# Fitting a nanobody to a rhodanese-related sulfurtransferase

The starting design was a nanobody of 116 residues, seated against a mostly helical patch of a rhodanese-related sulfurtransferase from Mucilaginibacter. All structures and binding effects described here were computed, and none were measured.

Target sequence: MSLLTELLLSPGTVVVDVRSPEEFNSGHAEASINIPLNELNTRLEELKQMKNIILCCASGMRSQMASQLLKQYGIDCCDGGSWVTIKNYSMN

Starting nanobody: QLQLVESGGGLVQAGGSMRLSCAASGSVSGYLMGWHRQAPGKQRELVAAIFGGLTAYDDSVKGRFTISRDNTKNTVYLQMNSLKVEDTAVYYCARDDMSPRGLDYWGQGTQVTVSS

Structure prediction before any mutation:
Amino acid sequence: MSLLTELLLSPGTVVVDVRSPEEFNSGHAEASINIPLNELNTRLEELKQMKNIILCCASGMRSQMASQLLKQYGIDCCDGGSWVTIKNYSMN
Amino acid sequence: QLQLVESGGGLVQAGGSMRLSCAASGSVSGYLMGWHRQAPGKQRELVAAIFGGLTAYDDSVKGRFTISRDNTKNTVYLQMNSLKVEDTAVYYCARDDMSPRGLDYWGQGTQVTVSS
Repeated sequence: MSLLTELLLSPGTVVVDVRSPEEFNSGHAEASINIPLNELNTRLEELKQMKNIILCCASGMRSQMASQLLKQYGIDCCDGGSWVTIKNYSMN
Repeated sequence: QLQLVESGGGLVQAGGSMRLSCAASGSVSGYLMGWHRQAPGKQRELVAAIFGGLTAYDDSVKGRFTISRDNTKNTVYLQMNSLKVEDTAVYYCARDDMSPRGLDYWGQGTQVTVSS
């Protein structure tokens, strides 16, 4: 079982989708929340309250940047890659 | 169709510096622009990214590499200082297409070789 899969099963884990609101509204993993990449630095206090953060996006590029950005602010997180992959774990 | 062309790679001794350029055939403003690298036998990894006023770096290059862009020239740069042998890789420029389809654009890559 991968670290990502273990975190998805952990109580209190929050999946943060960093895509645009338009992309999020077109389809997203269940129970995920949308915080667009360009808003992460303005919502740091909210993010610090989360126990386990899994970041996702469309292709994995934005979630990689988001992961590095949150690390720069001292916030632990996991890069979950594509939201489709996260959704598929939840359905299977 | 957006084209990204990297240049500036080559051979450099450890401790040296090198600047990579990524010329885009369209806008780089308003998009996530990134530099990735792939060393032999390794997966491609994000090295540095720029989006709006935000920049982010992999821990292994922080303090040594700087990403920047010139929106009027549609060009993104990677200044690499204090180069190490482990920085040897093919470096790729990429743009996140920022669309529901999630398609990205990638350059062909430029080789950077750091010799001891």

Residues are numbered sequentially along each chain, without an antibody numbering scheme. Two target methionines lay at the centre of the site. Met61 was surrounded by the binder's Leu32, His36, Ala94 and Trp106, among others, while Met65 faced much of the CDR2 loop. Beside them, target Arg62 formed a salt bridge with Asp96 of the binder's CDR3. Each candidate was built from and compared with the working design, meaning the best one so far.

## CDR2 and the salt bridge to Arg62

The first candidate, p.Ala49Val/p.Leu54Tyr, was far less likely to bind, by the model. Binder Ala49 had rested against target Met65, and Leu54 against target Asn41. Both replacements added bulk and may have crowded the interface, but no reliable placement emerged to show how.

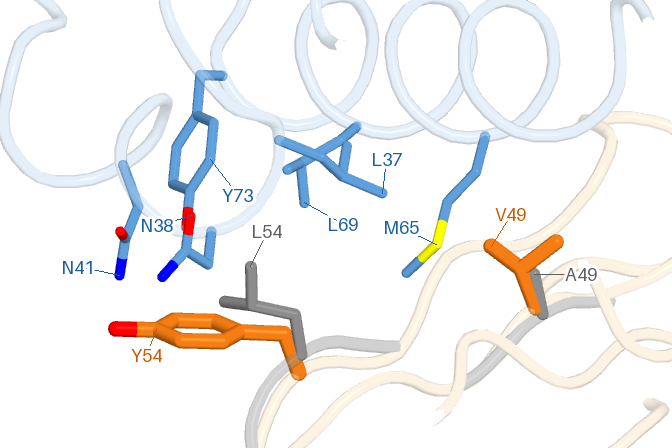
The p.Ala49Val/p.Leu54Tyr variant laid onto the earlier pose, with old side chains gray, new ones orange and target residues, including Asn41 and Met65, blue. Here and below, any dashes link polar atoms that lie close in one sampled model; some don't hold up in repeat predictions, and the text doesn't count them.

The pair p.Leu54Asn/p.Asp96Leu was predicted to impair binding. The nanobody settled differently, with its Asn54 touching target Ser10 and hydrogen bonding to Thr13. Binder Leu96 found no lasting partner, so losing the salt bridge may have helped release the original pose.

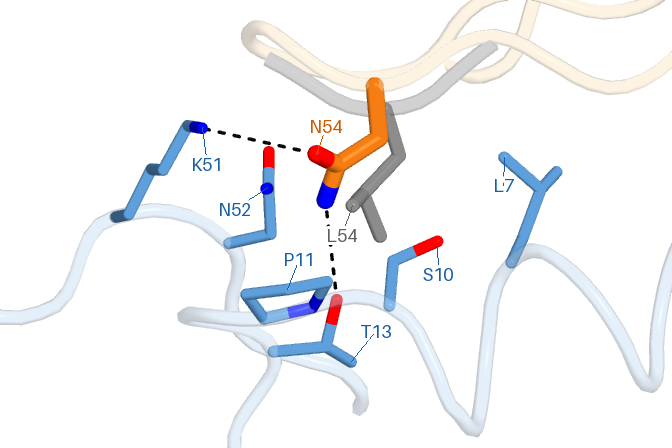
The p.Leu54Asn site near target Ser10 and Thr13, with the old binder laid onto the new pose.

With p.Leu32Trp/p.Asp96Gln, the modelled interface deteriorated sharply. Binder Leu32 had touched target Met61, Arg62 and Met65, but the candidate could not be placed with confidence. Tryptophan needs much more room and glutamine lacks aspartate's charge, so either could have been responsible.

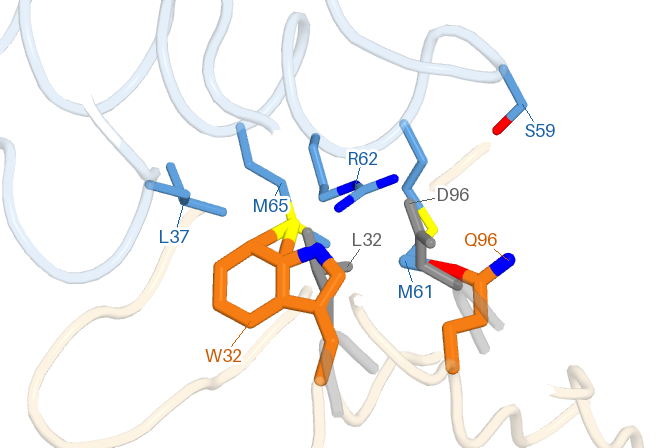
The p.Leu32Trp/p.Asp96Gln replacements beside target Met61, Arg62 and Met65.

By the model, p.Ala49Leu/p.Thr55Met made the nanobody less likely to bind. Its Leu49 reached target Gln64 as well as Met65, but position 55 lost a backbone hydrogen bond to target Gln72. Binder Leu54, Ala56 and Trp106 also lost contacts, as though the larger residue at 49 had wedged the surfaces apart.

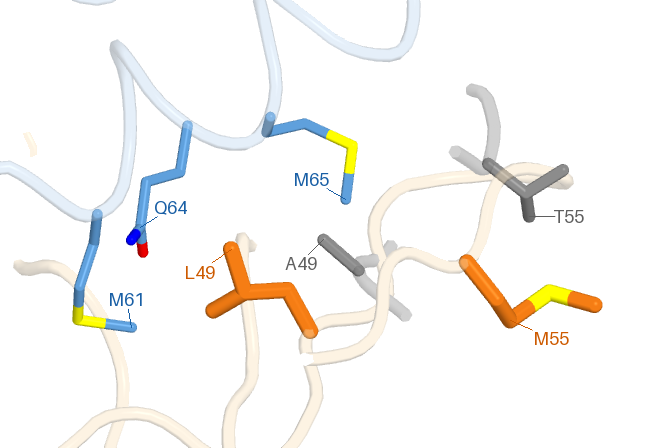
The p.Ala49Leu/p.Thr55Met replacements with target Met61, Gln64 and Met65.

Next, p.Leu54Asn/p.Ser99Lys was predicted to impair binding severely, leaving no dependable pose. Binder Leu54 had leaned on target Asn41, while Ser99 had only grazed target Glu23 and Arg62. Lost hydrophobic surface at 54 and a new positive charge near the arginine were both plausible causes.

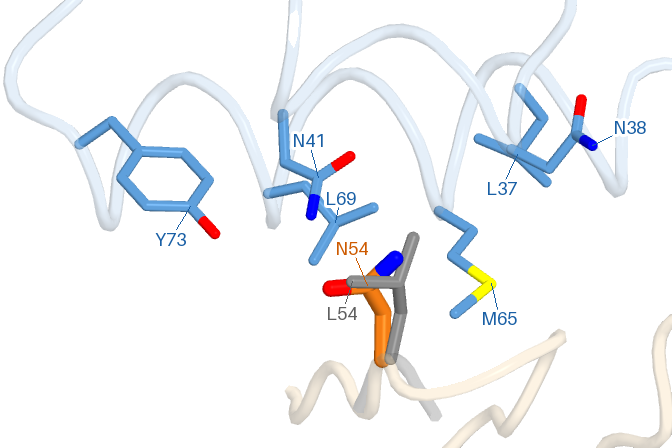
The p.Leu54Asn replacement near target Leu37, Asn38 and Asn41.

The modelled interface deteriorated with p.Phe51Asp/p.Met98Gly. The binder's Phe51 ring had covered target Leu37, Asn38 and Met65, whereas aspartate reached only Met65. Glycine at 98 gave up most of the contact with target Arg62. Both replacements removed packing surface, which probably explained the result.

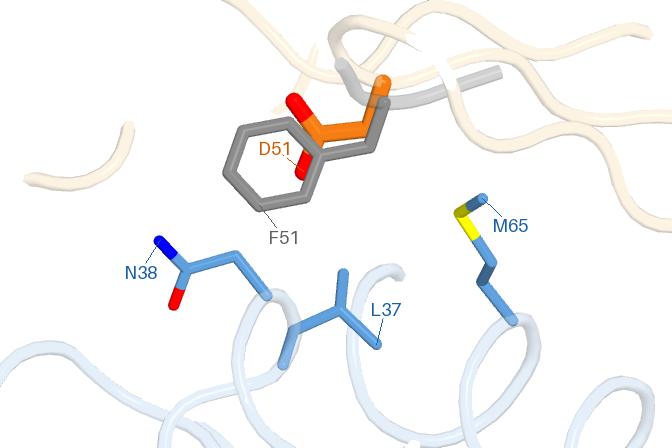
The p.Phe51Asp replacement facing target Leu37, Asn38 and Met65.

## Where the loops meet over Met61 and Met65

The candidate p.Leu32Tyr/p.Met98Glu was predicted to improve binding and became the working design. Binder Tyr32 kept leucine's contacts with target Met61, Arg62 and Met65, offering an aromatic face of the kind both methionine and arginine favor. Where Met98 had simply lain against Arg62, Glu98 formed a salt bridge, though it also approached the like charge of target Glu23. Either replacement could have supplied the gain.

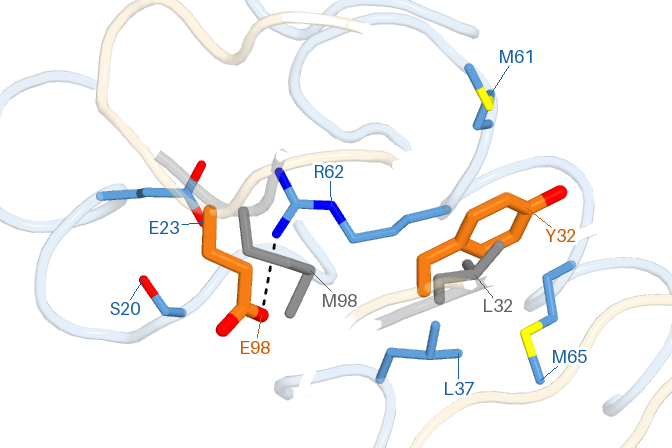
The p.Leu32Tyr/p.Met98Glu replacements among target Glu23, Met61, Arg62 and Met65.

After p.Tyr32Trp/p.Phe51Ile, the nanobody was much less likely to bind, by the model. Its Tyr32 and Phe51 had both touched target Met65, and no convincing arrangement replaced theirs. Tryptophan at 32 had now accompanied two large setbacks, suggesting a size limit, although it was never tried alone.

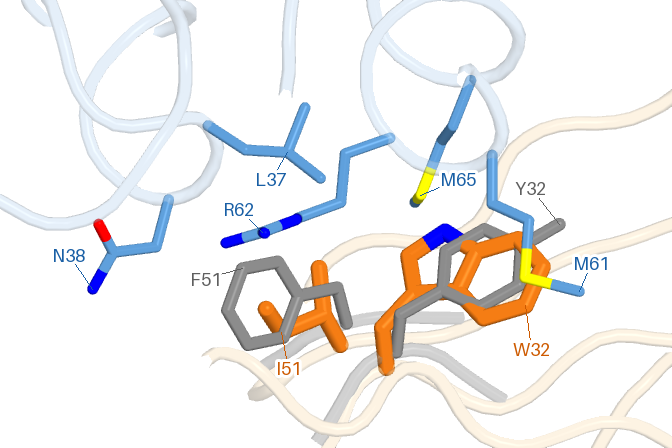
The p.Tyr32Trp/p.Phe51Ile replacements beside target Leu37, Met61, Arg62 and Met65.

With p.Ala56Leu/p.Asp104Asn, the modelled interface improved, and both replacements were carried forward. Binder Leu56 met target Met65, Gln68 and Leu69, as alanine had, presumably filling the space along that helix more fully. Asn104 stayed against target Ser59 and Met61 without the earlier hydrogen bond to Ser59. Elsewhere, binder Asp59 gained a hydrogen bond to target Gln72, Phe51 reached target Arg62, and Leu54 shifted from target Asn41 to Leu37.

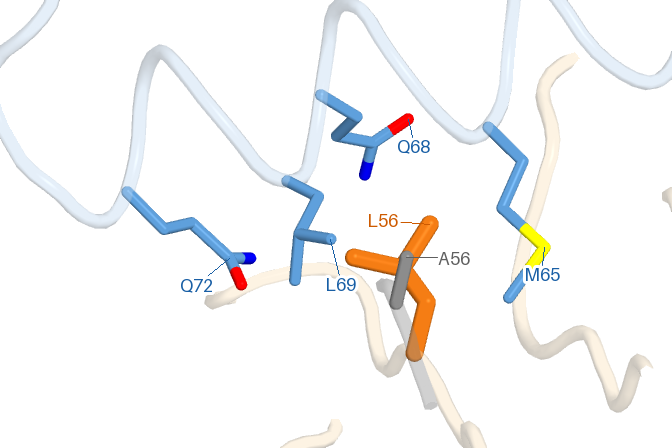
The p.Ala56Leu replacement against target Met65, Gln68, Leu69 and Gln72.

## CDR3 and the loop around Ser59

Predicted binding was essentially unchanged by p.Arg95Lys/p.Leu103Ile, and the pair was not kept. Before and after, binder position 95 only brushed target Met61, and position 103 target Ser59. Similar side chains at such marginal positions probably had little to alter.

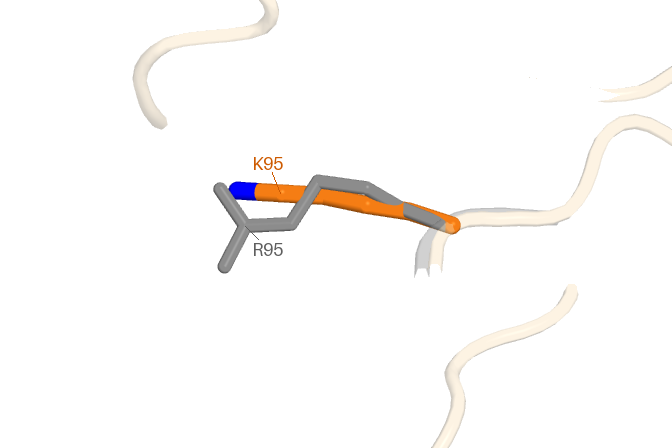
The p.Arg95Lys replacement, with no target residue close enough to draw.

The model rated p.Asp96Phe/p.Asn104Phe far less likely to bind and gave it no trustworthy pose. Binder Asp96 had been hydrogen bonding to target Ser59 as well as pairing with Arg62, and Asn104 had also touched that serine. Phenyl rings cannot supply those polar bonds, and may have been too large here.

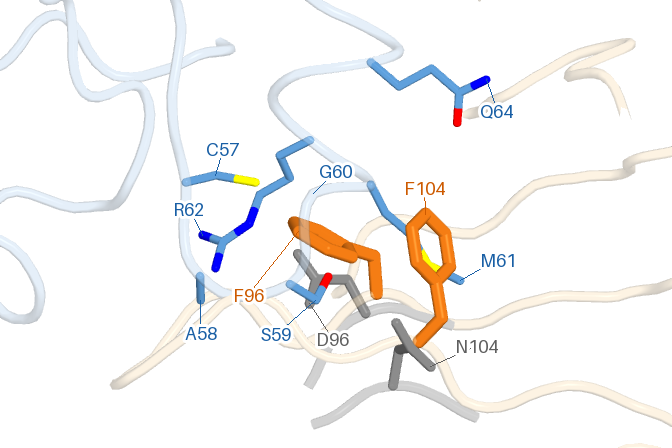
The p.Asp96Phe/p.Asn104Phe variant laid onto the earlier pose, near target Ser59, Met61 and Arg62.

For p.Leu54Asn/p.Asp96Gln, the modelled interface deteriorated greatly. The placement became uncertain, where binder Leu54 had previously met target Leu37 and Asn38, and Asp96 had held target Arg62. Glutamine can still hydrogen bond, so charge or length may have mattered at 96. However, Asn54 had also appeared in a poor candidate that retained Asp96.

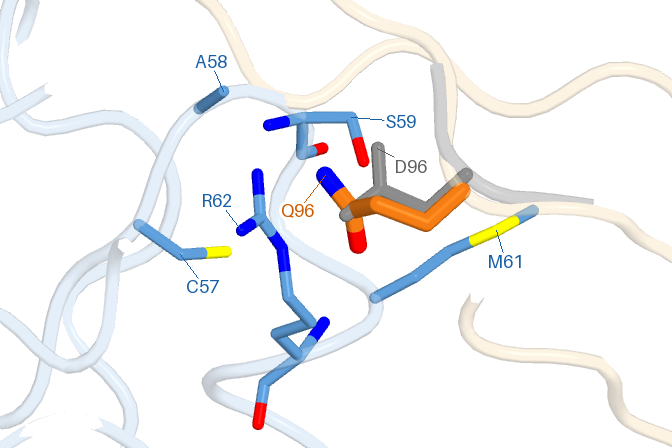
The p.Asp96Gln replacement near target Ser59 and Arg62, with the variant laid onto the earlier pose.

## CDR2 between Leu37 and Gln72

The combination p.Phe51Ala/p.Pro100Ala was predicted to impair binding. Binder Ala51 retained target Met65 but no longer reached Leu37, Asn38 or Arg62. Position 100 merely skimmed target Trp83 and Val84 in either form, making the missing aromatic ring the likelier cause, though proline may also have stiffened CDR3.

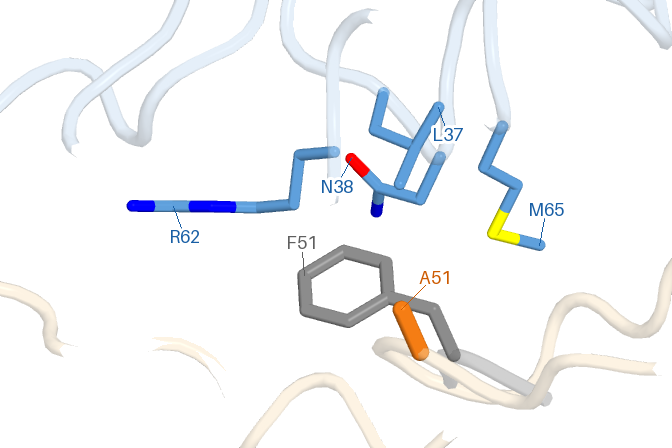
The p.Phe51Ala replacement with target Leu37, Asn38, Arg62 and Met65.

By the model, p.Phe51Tyr/p.Leu54Val was more likely to bind, and it became the working design. Binder Tyr51 let go of target Asn38 but kept Leu37, Arg62 and Met65, adding a hydrogen bond to the arginine. The shorter Val54 held target Leu37 and Asn38 and also reached Met65. A hydroxyl on the ring and a more compact neighbor may together have allowed a closer fit.

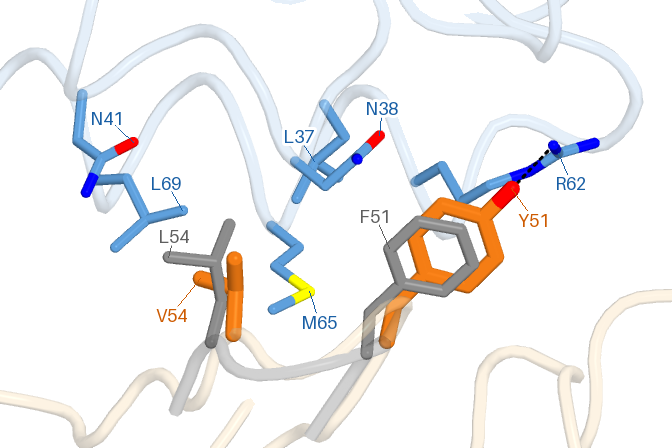
The p.Phe51Tyr/p.Leu54Val replacements among target Leu37, Asn38, Arg62 and Met65.

The replacements p.Val54Tyr/p.Asp96Trp were predicted to impair binding heavily, and no credible complex formed. Binder Val54 had sat against target Leu37, Asn38 and Met65, and Asp96 had bonded to target Ser59 and Arg62. Large rings may have overfilled either site, and the charge at 96 was gone too.

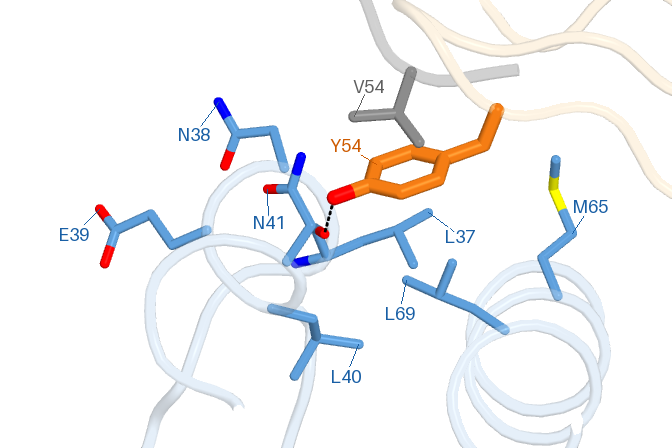
The p.Val54Tyr replacement near target Leu37, Asn38 and Met65.

With p.Thr55Phe/p.Asp58Glu, the modelled interface held about level, and the working design stayed in place. Even as phenylalanine, binder position 55 hardly reached target Met65 and Leu69. Glu58 lost the hydrogen bond that Asp58 had made to target Gln68, suggesting that this bond was dispensable.

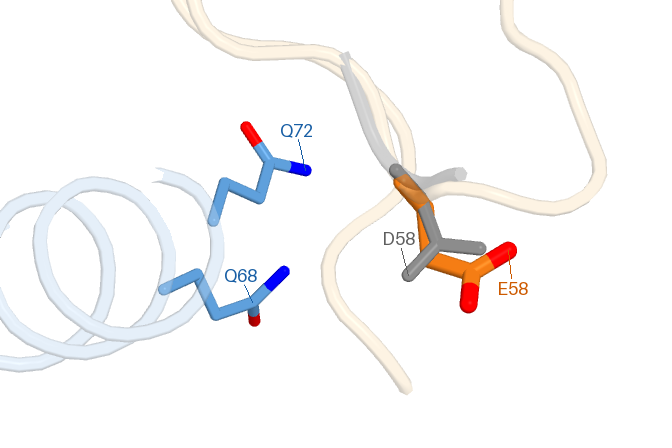
The p.Asp58Glu replacement beside target Gln68 and Gln72.

Restoring two starting residues through p.Val54Leu/p.Leu56Ala left the nanobody less likely to bind, by the model. Its Leu54 traded target Leu37 and Met65 for Asn41 and Leu69, while Ala56 lost target Gln68. The effects spread: binder Leu46 parted from target Met65 and Gln68, and Tyr51 lost its hydrogen bond to Arg62.

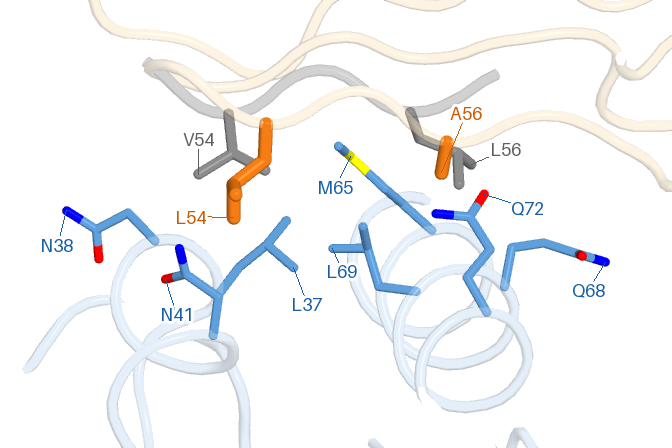
The p.Val54Leu/p.Leu56Ala replacements with target Leu37, Asn41, Met65 and Gln68.

The modelled interface deteriorated steeply with p.Gly53Asp/p.Leu56Ala. Binder position 53 had no stable target contact before or after, and Ala56 kept leucine's partners, so local contacts did not explain the size of the drop. The same losses at binder Leu46 and Tyr51 recurred, hinting that Leu56 supported those contacts. Glycine's flexibility may also have mattered to the loop.

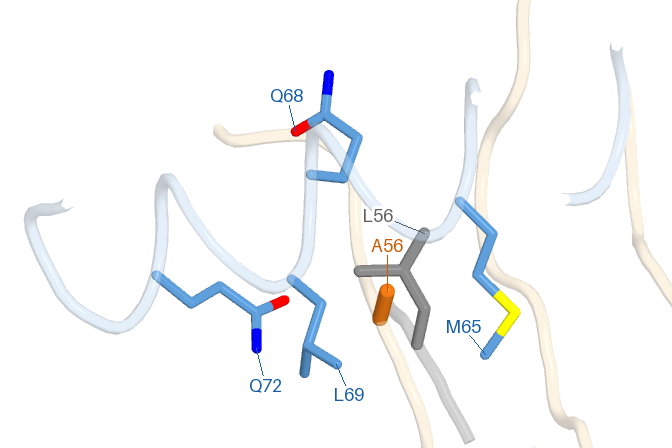
The p.Leu56Ala replacement facing target Met65, Gln68, Leu69 and Gln72.

The candidate p.Val54Ala/p.Glu98Tyr was much less likely to bind, by the model, and its position was unresolved. Alanine offered less surface to target Leu37 and Met65, while tyrosine could not reproduce the salt bridge from binder Glu98 to target Arg62. Any relief from repulsion by target Glu23 apparently did not compensate.

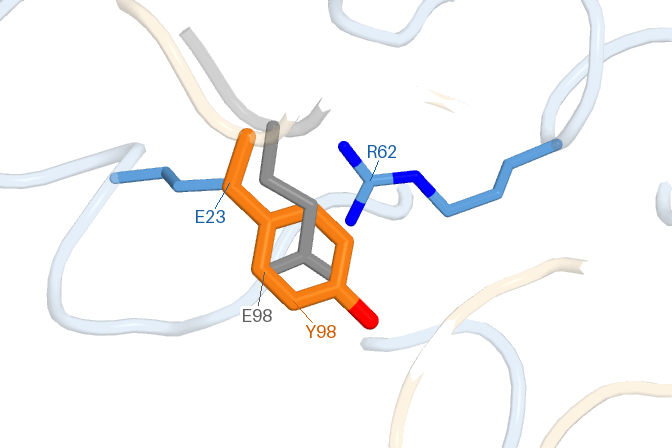
The p.Glu98Tyr replacement beside target Glu23 and Arg62.

## The whole interface

The best design carried p.Leu32Tyr/p.Phe51Tyr/p.Leu54Val/p.Ala56Leu/p.Met98Glu/p.Asp104Asn. By the model, it was far more likely to bind than the starting nanobody, and its interface was predicted with confidence.

Final sequence: QLQLVESGGGLVQAGGSMRLSCAASGSVSGYYMGWHRQAPGKQRELVAAIYGGVTLYDDSVKGRFTISRDNTKNTVYLQMNSLKVEDTAVYYCARDDESPRGLNYWGQGTQVTVSS

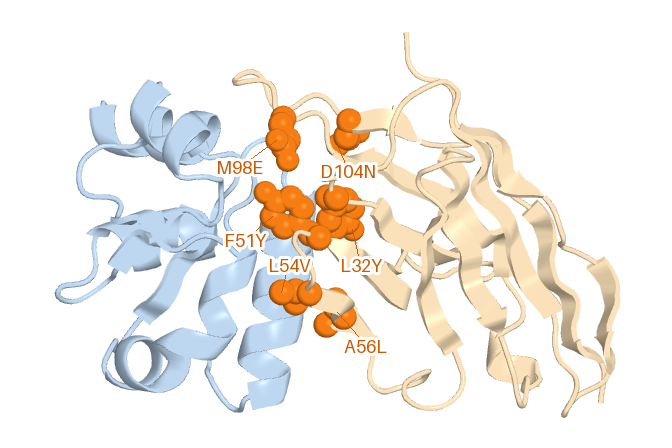
The final complex, with the target pale blue, the binder pale orange and side chains that differ from the start as orange spheres.

The predictions favored a binder that enclosed target Met61 and Met65 in closely fitted, largely nonpolar side chains. That meant tyrosines at binder positions 32 and 51, compact valine at 54 and leucine at 56, supported by Leu46, Trp106 and the small Ala49 and Ala94. Around target Arg62, they favored acids at binder positions 96 and 98, plus a hydrogen bond from Tyr51. Binder Asn104 lay against target Ser59, while binder Asp59 and the Tyr57 backbone held target Gln72.

Because replacements came in pairs, these individual preferences remained inferences. The most consistent warning was against replacing binder Asp96, since every candidate that did so was predicted to impair binding. The predictions also disfavored candidates with tryptophan at 32, extra bulk at 49, no ring at 51, aspartate at 53, a return to alanine at 56, or asparagine, tyrosine or alanine at 54.